# Designing a minibinder against a bacterial cupin domain-containing protein

Target sequence: MDWKAESARLRAERGGLENYEPLQPFVSSRSLDRALWYEGQLIVMYAQGKEVDNTCCIWEGNIPEHVGPPPHIHLYEHEIFFIIEGHLTAWVEGVPYDVPKDSMIFMPCGRMHWFVSAAPVTRMFSLTVTASKEFPAINNNVGLFKFMGRPAGALALPQLEAVEKLPDPAEIRRVSRESGSDIPDLERIGWRRGFGDGSKHDNS

Starting binder sequence: MTLAEEIRRKLRERELDYIELFALANEIMTAGLDEDEYDEAADALEDYLDANAPRLGYSGAWVAYMLEFMRRAR

Modelled complex:
Amino acid sequence: MDWKAESARLRAERGGLENYEPLQPFVSSRSLDRALWYEGQLIVMYAQGKEVDNTCCIWEGNIPEHVGPPPHIHLYEHEIFFIIEGHLTAWVEGVPYDVPKDSMIFMPCGRMHWFVSAAPVTRMFSLTVTASKEFPAINNNVGLFKFMGRPAGALALPQLEAVEKLPDPAEIRRVSRESGSDIPDLERIGWRRGFGDGSKHDNS
Amino acid sequence: MTLAEEIRRKLRERELDYIELFALANEIMTAGLDEDEYDEAADALEDYLDANAPRLGYSGAWVAYMLEFMRRAR
């Protein structure tokens, strides 16, 4: 059988697919060229960006104890974690969930959440998928990881760096929104003055 | 020993980097503290962040963001 010809025939018969150009298949593996150091974590990217036309994003997290993101929201995607090793504690709109090894948590699009590793190291896979056909296919967590992180020098957790400084909070929020997520307005919650250039934080 | 006392002890014993400070903020958030216990622990960390703000830069601001978010949500 000519499999490519049969595929094209079936696409033409289904309607709506006759002009669709299928993506290319690929295999990705745990490798240094897909690895980032981000916020004390080792992140390995398996599927992202143009490889999958932003239809999903799949990465592996390796998260030290008590490490995790600040509270945030995904604007367009559901987020799913599957815990391979260790133990995660996650909060969705303030409700805690205990996610041990061999468990999955589904964190719906549009609900604020955060999580931490509750083990010396938690290893997990993350999948984001567009939550509605009405939403843009963004699925770009890697954009934030690359902006705030760096290529990993080894397939191991980063050494902590006492002098590394984060970008301007306004830039972090902008990149987060471009990547399909958001964080609370820091001005509304009283960002403290004296950090960085001393710009907008006011507790009065 | 309270969590606030443990935090002040750790911060006196050596200089912590940004990731270690961020992990302390997460420990405060996850310890199941009542409002007074939370405020005391958060104050211990915030005192350090304020005293070290020039060195920490925006890294300290992120740690403070974690603490302020929870304080205002209570």

All structures and outcomes here are computed predictions, not measurements.

## Helices 2 and 4 against the target's loops

The starting design is the template for S59T and F69I, both in binder helix 4. S59 hydrogen-bonds to the backbone of target E164, and F69 rests on target P71, M112 and P184. Predicted binding is essentially unchanged, so the template stays. T59 has no stable partner and I69 keeps only target P71, suggesting that the lost contacts are dispensable here.

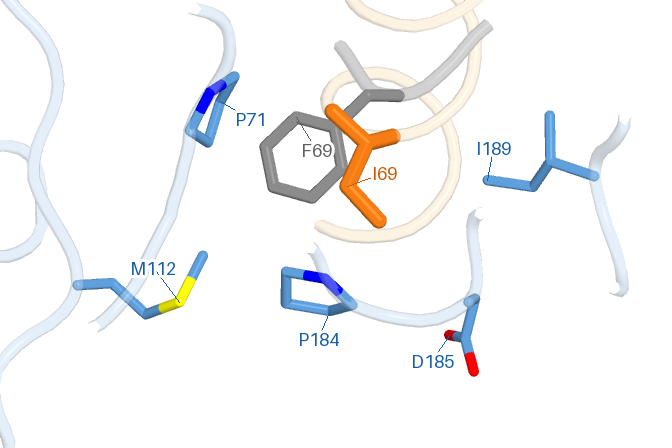
F69I near target P71, M112 and P184, with the old side chain gray, the new one orange and target residues blue. These views use one predicted model apiece and draw its polar contacts as dashes; the text goes by what most predictions agree on, which may be fewer bonds.

Y58N and S59D change neighbors in helix 4. Y58 lies along target L166 to P169 and G196, beside the bond from S59 to target E164. By the model, this variant is far less likely to bind. No reliable pose emerges, so contacts cannot explain the loss.

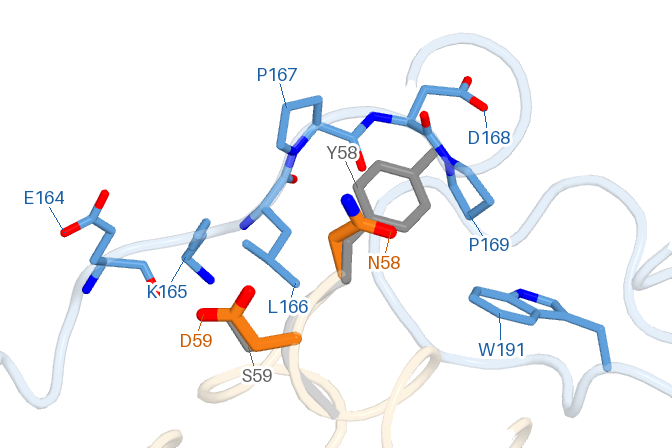
Y58N and S59D, overlaid on the template's pose, beside target E164 to P169.

Y58F removes that tyrosine's hydroxyl, while A61L enlarges an alanine sitting against target W191 and F195. The pair is predicted to weaken binding. Its placement is uncertain, but leucine may be too bulky to fit against the two aromatic rings.

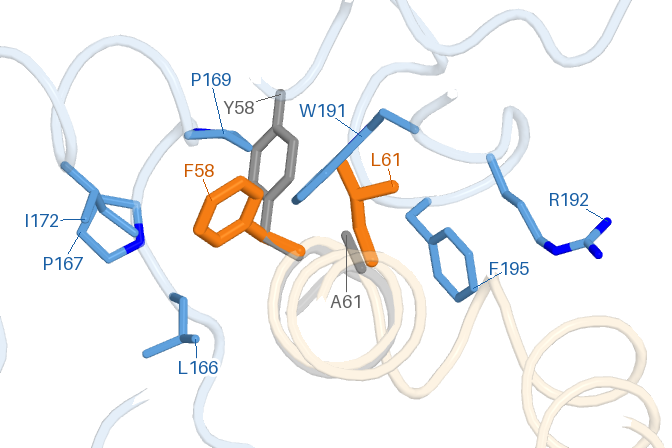
Y58F and A61L on the template's pose, near target P169, W191 and F195.

A61E puts a charge at the same site, together with I19F in helix 2, where isoleucine touches target E39, G40 and L160. The result is a much poorer predicted binder with no dependable pose. Burying a carboxylate or crowding in a phenyl ring could each be costly.

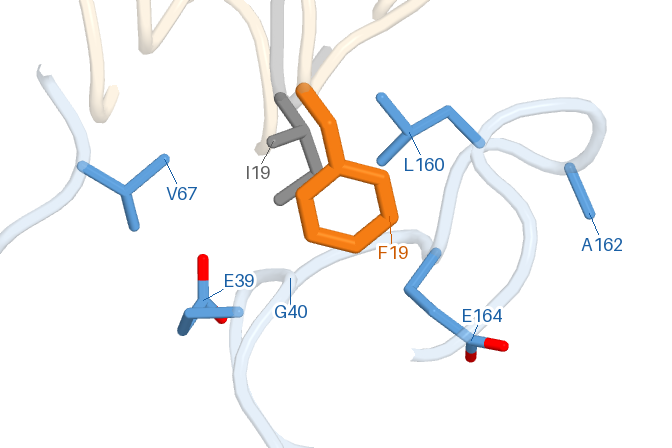
I19F beside target E39, G40 and L160.

Y58K and F69L replace the rings lying on target L166 to P169 and around target P71, respectively. This variant is predicted to bind more weakly. Lost ring packing may contribute, though there is no trustworthy structure to show it.

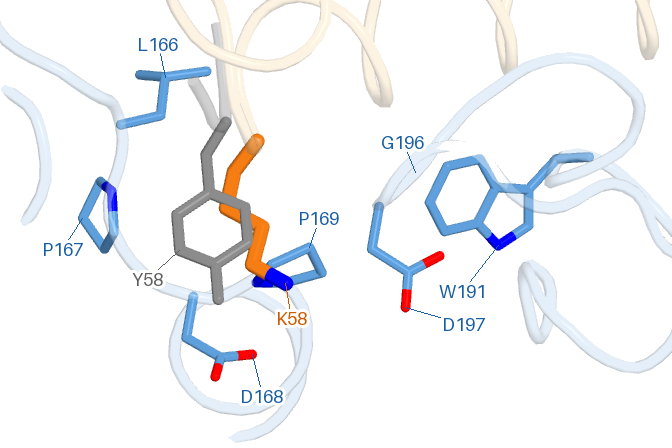
Y58K beside target L166 to P169.

N26V replaces a helix 2 asparagine that bonds to the backbone of target H66 and touches target V116, while A61N alters the contact with target W191 and F195. Together they are predicted to destabilize the complex, and the pose is unresolved. Every larger residue tried at binder position 61 accompanies a loss, suggesting limited room, although none is tested alone.

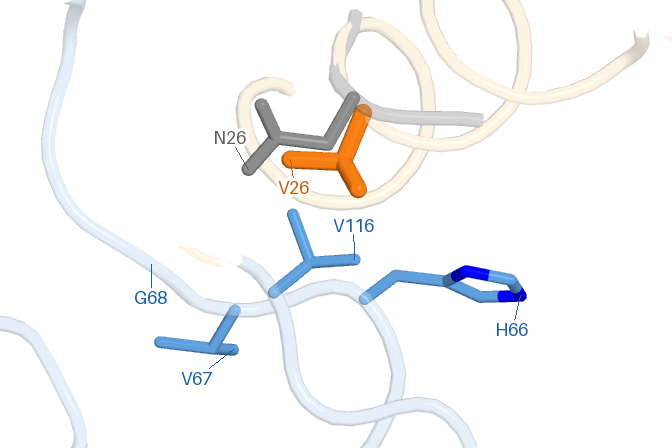
N26V on the template's pose, near target H66 and V116.

D17S changes a binder loop residue touching target L160, and S59D again replaces the serine bonded to target E164. This variant is predicted to bind more tightly and becomes the template. S17 hydrogen-bonds to the backbone of target L160, while D59 forms a salt bridge with target K165 and bonds to the backbone of target L166. Both may help secure this loop, and S17 also removes a negative charge near target E161.

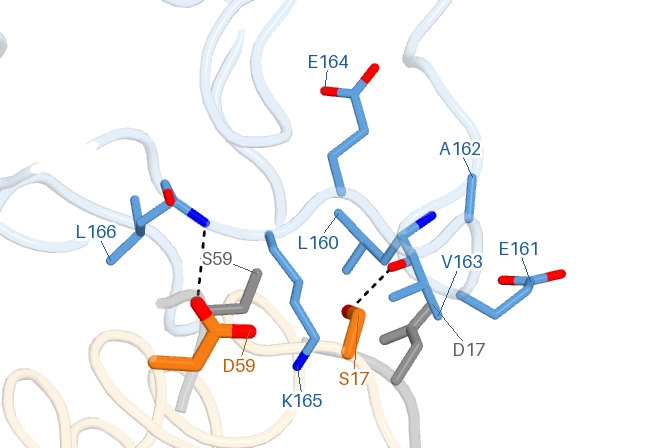
D17S and S59D along the target loop from L160 to L166.

## The binder's C-terminal end, near target W114 and R192

E46D shortens a helix 3 glutamate paired with target R193. It comes with E68D and A73M in helix 4, where E68 only grazes target I189 and R193, and A73 has no regular partner. The combination is a better predicted binder, and all three mutations are carried forward. D46 loses its contact in this model, but D68 forms a salt bridge with target R192 and M73 reaches target W114. The charge pair and the flexible nonpolar chain against an indole ring plausibly outweigh that loss.

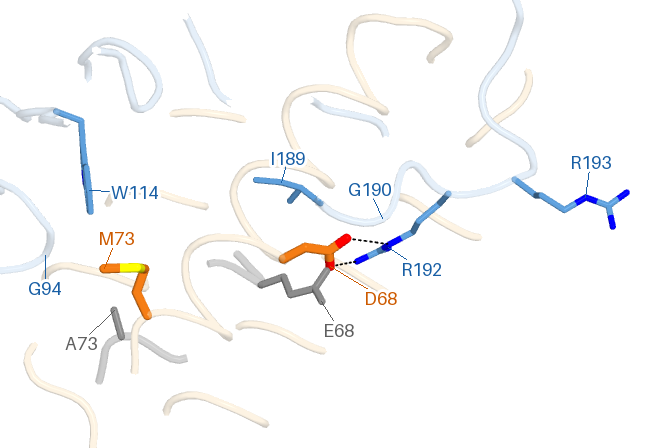
E68D and A73M with target W114, I189 and R192.

Y18F, Y65F and D68S come next. Y18 hydrogen-bonds to target E39, Y65 lies against target P184, L186 and I189, and D68 pairs with target R192. Binding is predicted to weaken sharply, and the model finds no convincing placement. Since both rings remain, the missing hydroxyls or charge are the likely cause.

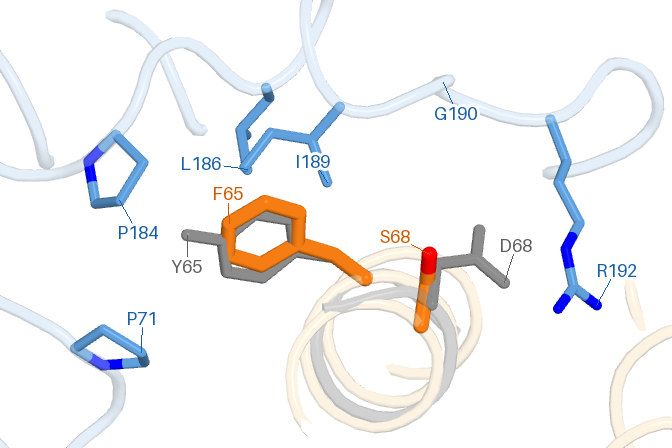
Y65F and D68S on the template's pose, near target P184, I189 and R192.

D46A removes a carboxylate with no lasting contact, and F69W enlarges a ring set among target P71, M112 and W114. The model rates this variant far less likely to bind. Its pose is uncertain: tryptophan may overfill the site, or the charge of D46 may matter more than its contacts imply.

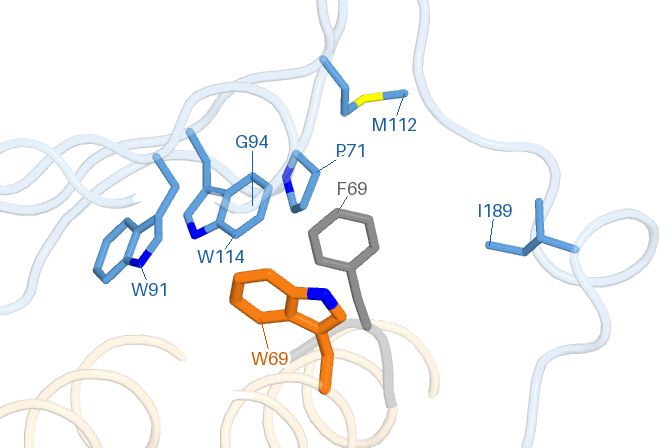
F69W among target P71, M112 and W114.

## Around target P70 and L166

F22Q replaces a helix 2 ring resting on target P69 and P70, and Y58N replaces the ring along target P167 to P169. The pair is predicted to strengthen binding and joins the template. Q22 hydrogen-bonds to the backbone of target G68, N58 to that of target L166 and P167, and binder W62 gains a bond to target E39. Amides seem well suited to the exposed backbone of these loops. N58 and D59 fared badly together in the starting design, so their value apparently depends on the surrounding sequence.

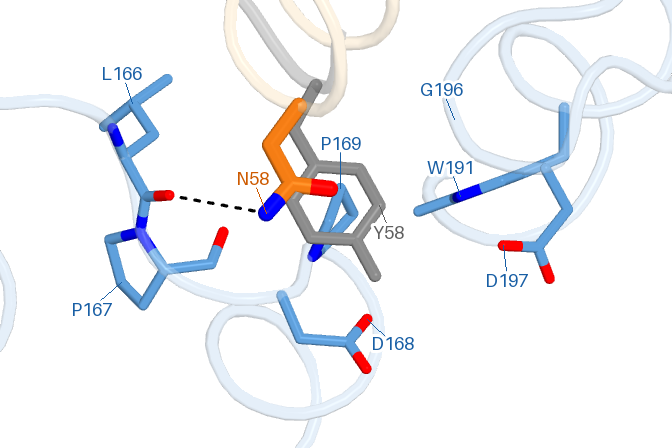
Y58N against target L166, P167 and P169.

W62Y and M70I both fall in helix 4. W62 bonds to target E39 amid target P70, M148, L166, I172, I183 and L186, while M70 touches target W114. Predicted to stabilize the complex, both mutations are kept. Y62 preserves the bond and all that packing except target I183. I70 makes no stable contact, but binder F69 regains target W114, and binder M29 regains target W91. The smaller ring may let the helices settle better, though its effect is not isolated.

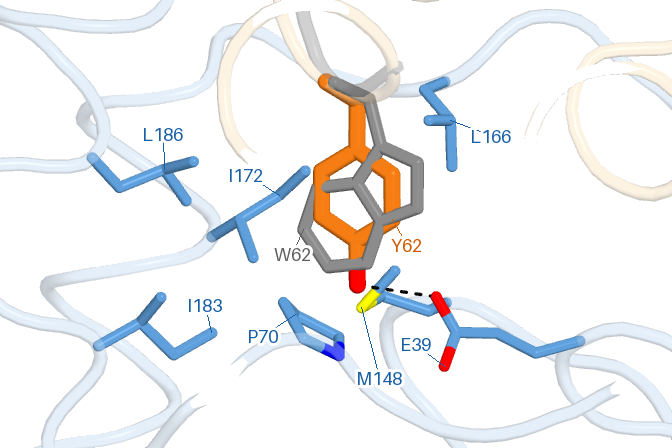
W62Y surrounded by target E39, P70, M148, L166 and L186.

## The start of helix 2, near target E39 and L160

Y18F removes the hydroxyl from a ring now touching target V163 and L166. E20D shortens an acid that lies on target L160, close to the like charge of target E161. A far poorer predicted binder results, with no reliable pose. Both variants containing Y18F fare badly, which hints that the hydroxyl matters, although this template shows no bond from it to the target.

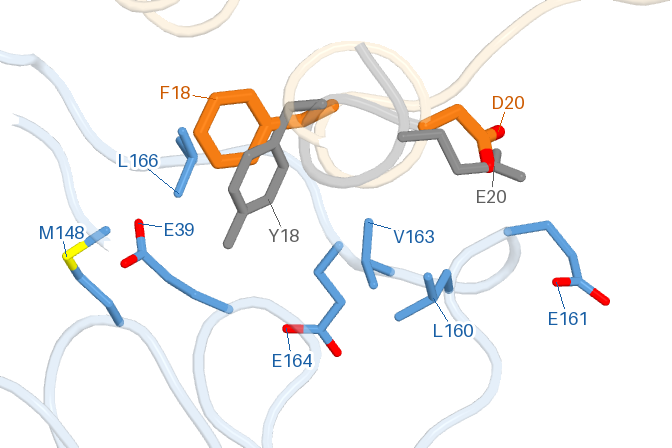
Y18F and E20D on the template's pose, near target E39, E161 and V163.

I19M alters a contact with target E39, G40, L160 and V163, and D59N neutralizes the partner of target K165. This variant is predicted to bind much more weakly. N59 still bonds to the target backbone but lacks the salt bridge, M19 misses target V163, and binder S17 loses its bond to target L160. The hold on this loop appears to loosen at both ends.

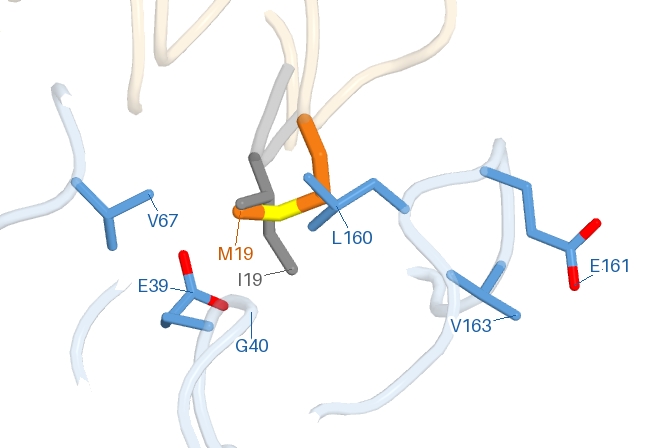
I19M near target E39, G40, L160 and V163.

I19V and D59P change the same packing residue and the same charged partner. Again, the model makes binding far less likely. V19 falls short of target V163, and the S17 bond disappears. P59 touches target E164 to L166 but supplies neither salt bridge nor hydrogen bond. New bonds from binder Y18 and Q22 to target E39 evidently do not compensate.

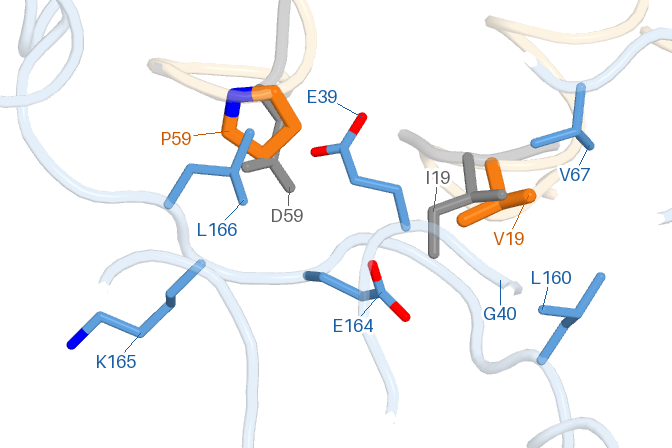
I19V and D59P with target E39, L160, K165 and L166.

Y18V, I19R and N26V change three helix 2 contacts: Y18 with target V163 and L166, I19 with the patch around target L160, and N26 with target H66 and V116. They are predicted to destabilize the complex greatly, leaving the pose undefined. A lost ring, a charge in place of nonpolar packing and a lost amide could all contribute.

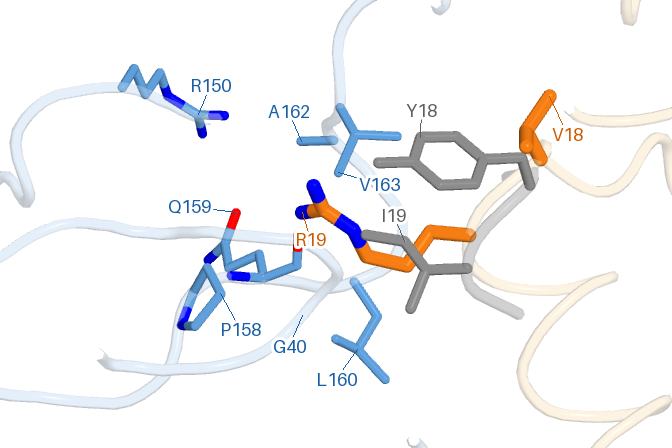
I19R and Y18V on the template's pose, near target G40, L160 and V163.

## Helices 3 and 4, near target P184 to F195

R55Q changes a helix 3 residue that only brushes target K165. Y65N removes a ring that contacts target P70, I183 to L186 and I189 and bonds to the backbone of target P184. The variant is a much poorer predicted binder. N65 instead meets target W191 and bonds to the backbone of target R193, while Q55 has no stable partner. Loss of the tyrosine's broad packing is the likelier cause, since a short amide cannot cover that surface.

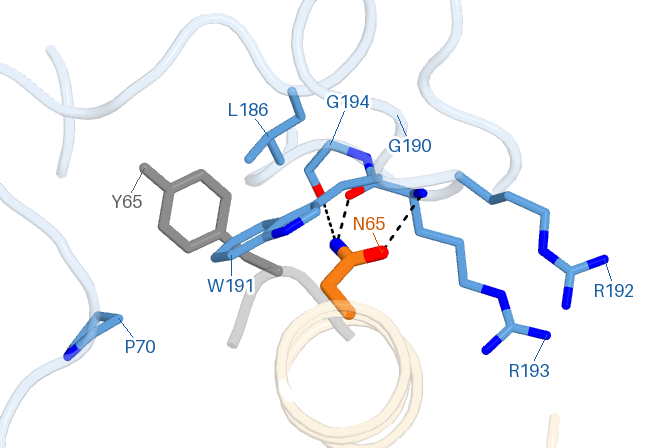
Y65N among target P70, L186, W191 and R193.

## The whole interface

The best design is the template produced by W62Y and M70I, which also carries D17S, F22Q, E46D, Y58N, S59D, E68D and A73M. By the model, it is far more likely to bind than the starting design, and its interface is predicted with confidence.

Final binder sequence: MTLAEEIRRKLRERELSYIELQALANEIMTAGLDEDEYDEAADALDDYLDANAPRLGNDGAYVAYMLDFIRRMR

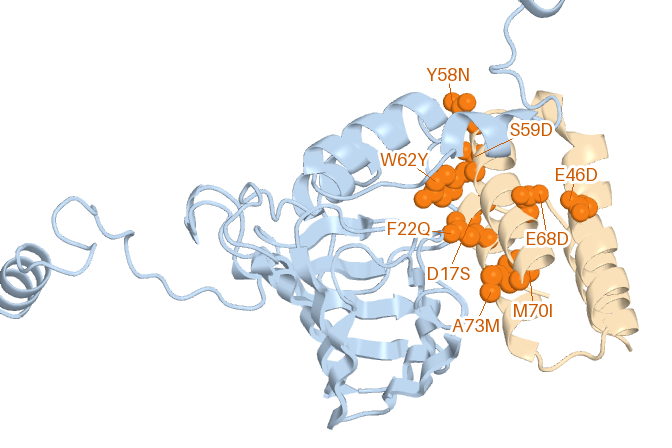
The final complex, with the target pale blue, the binder pale orange and side chains that differ from the start as orange spheres.

The predictions favor an aromatic core on binder helix 4. Y62 and Y65 cover the nonpolar surface around target P70 and L186, each adding a hydrogen bond. Beside them, small A61 fits against target W191 and F195, while F69 and M73 meet target W114. On helix 2, Y18 and I19 pack against the target loop from L160 to L166.

Around this core, the predictions favor polar side chains that bond to the target's loop backbone: binder S17, Q22, N26, N58 and D59. Acids complement the target's basic residues in the final model, with D59 facing target K165, D68 facing target R192, and D46 and D50 facing target R193.

The predictions disfavor variants that enlarge binder A61 or F69, replace Y18, I19, N26 or Y65, or remove the charge of D59. Because every mutation comes with at least one other, these preferences are inferences from combinations and may shift with the surrounding sequence.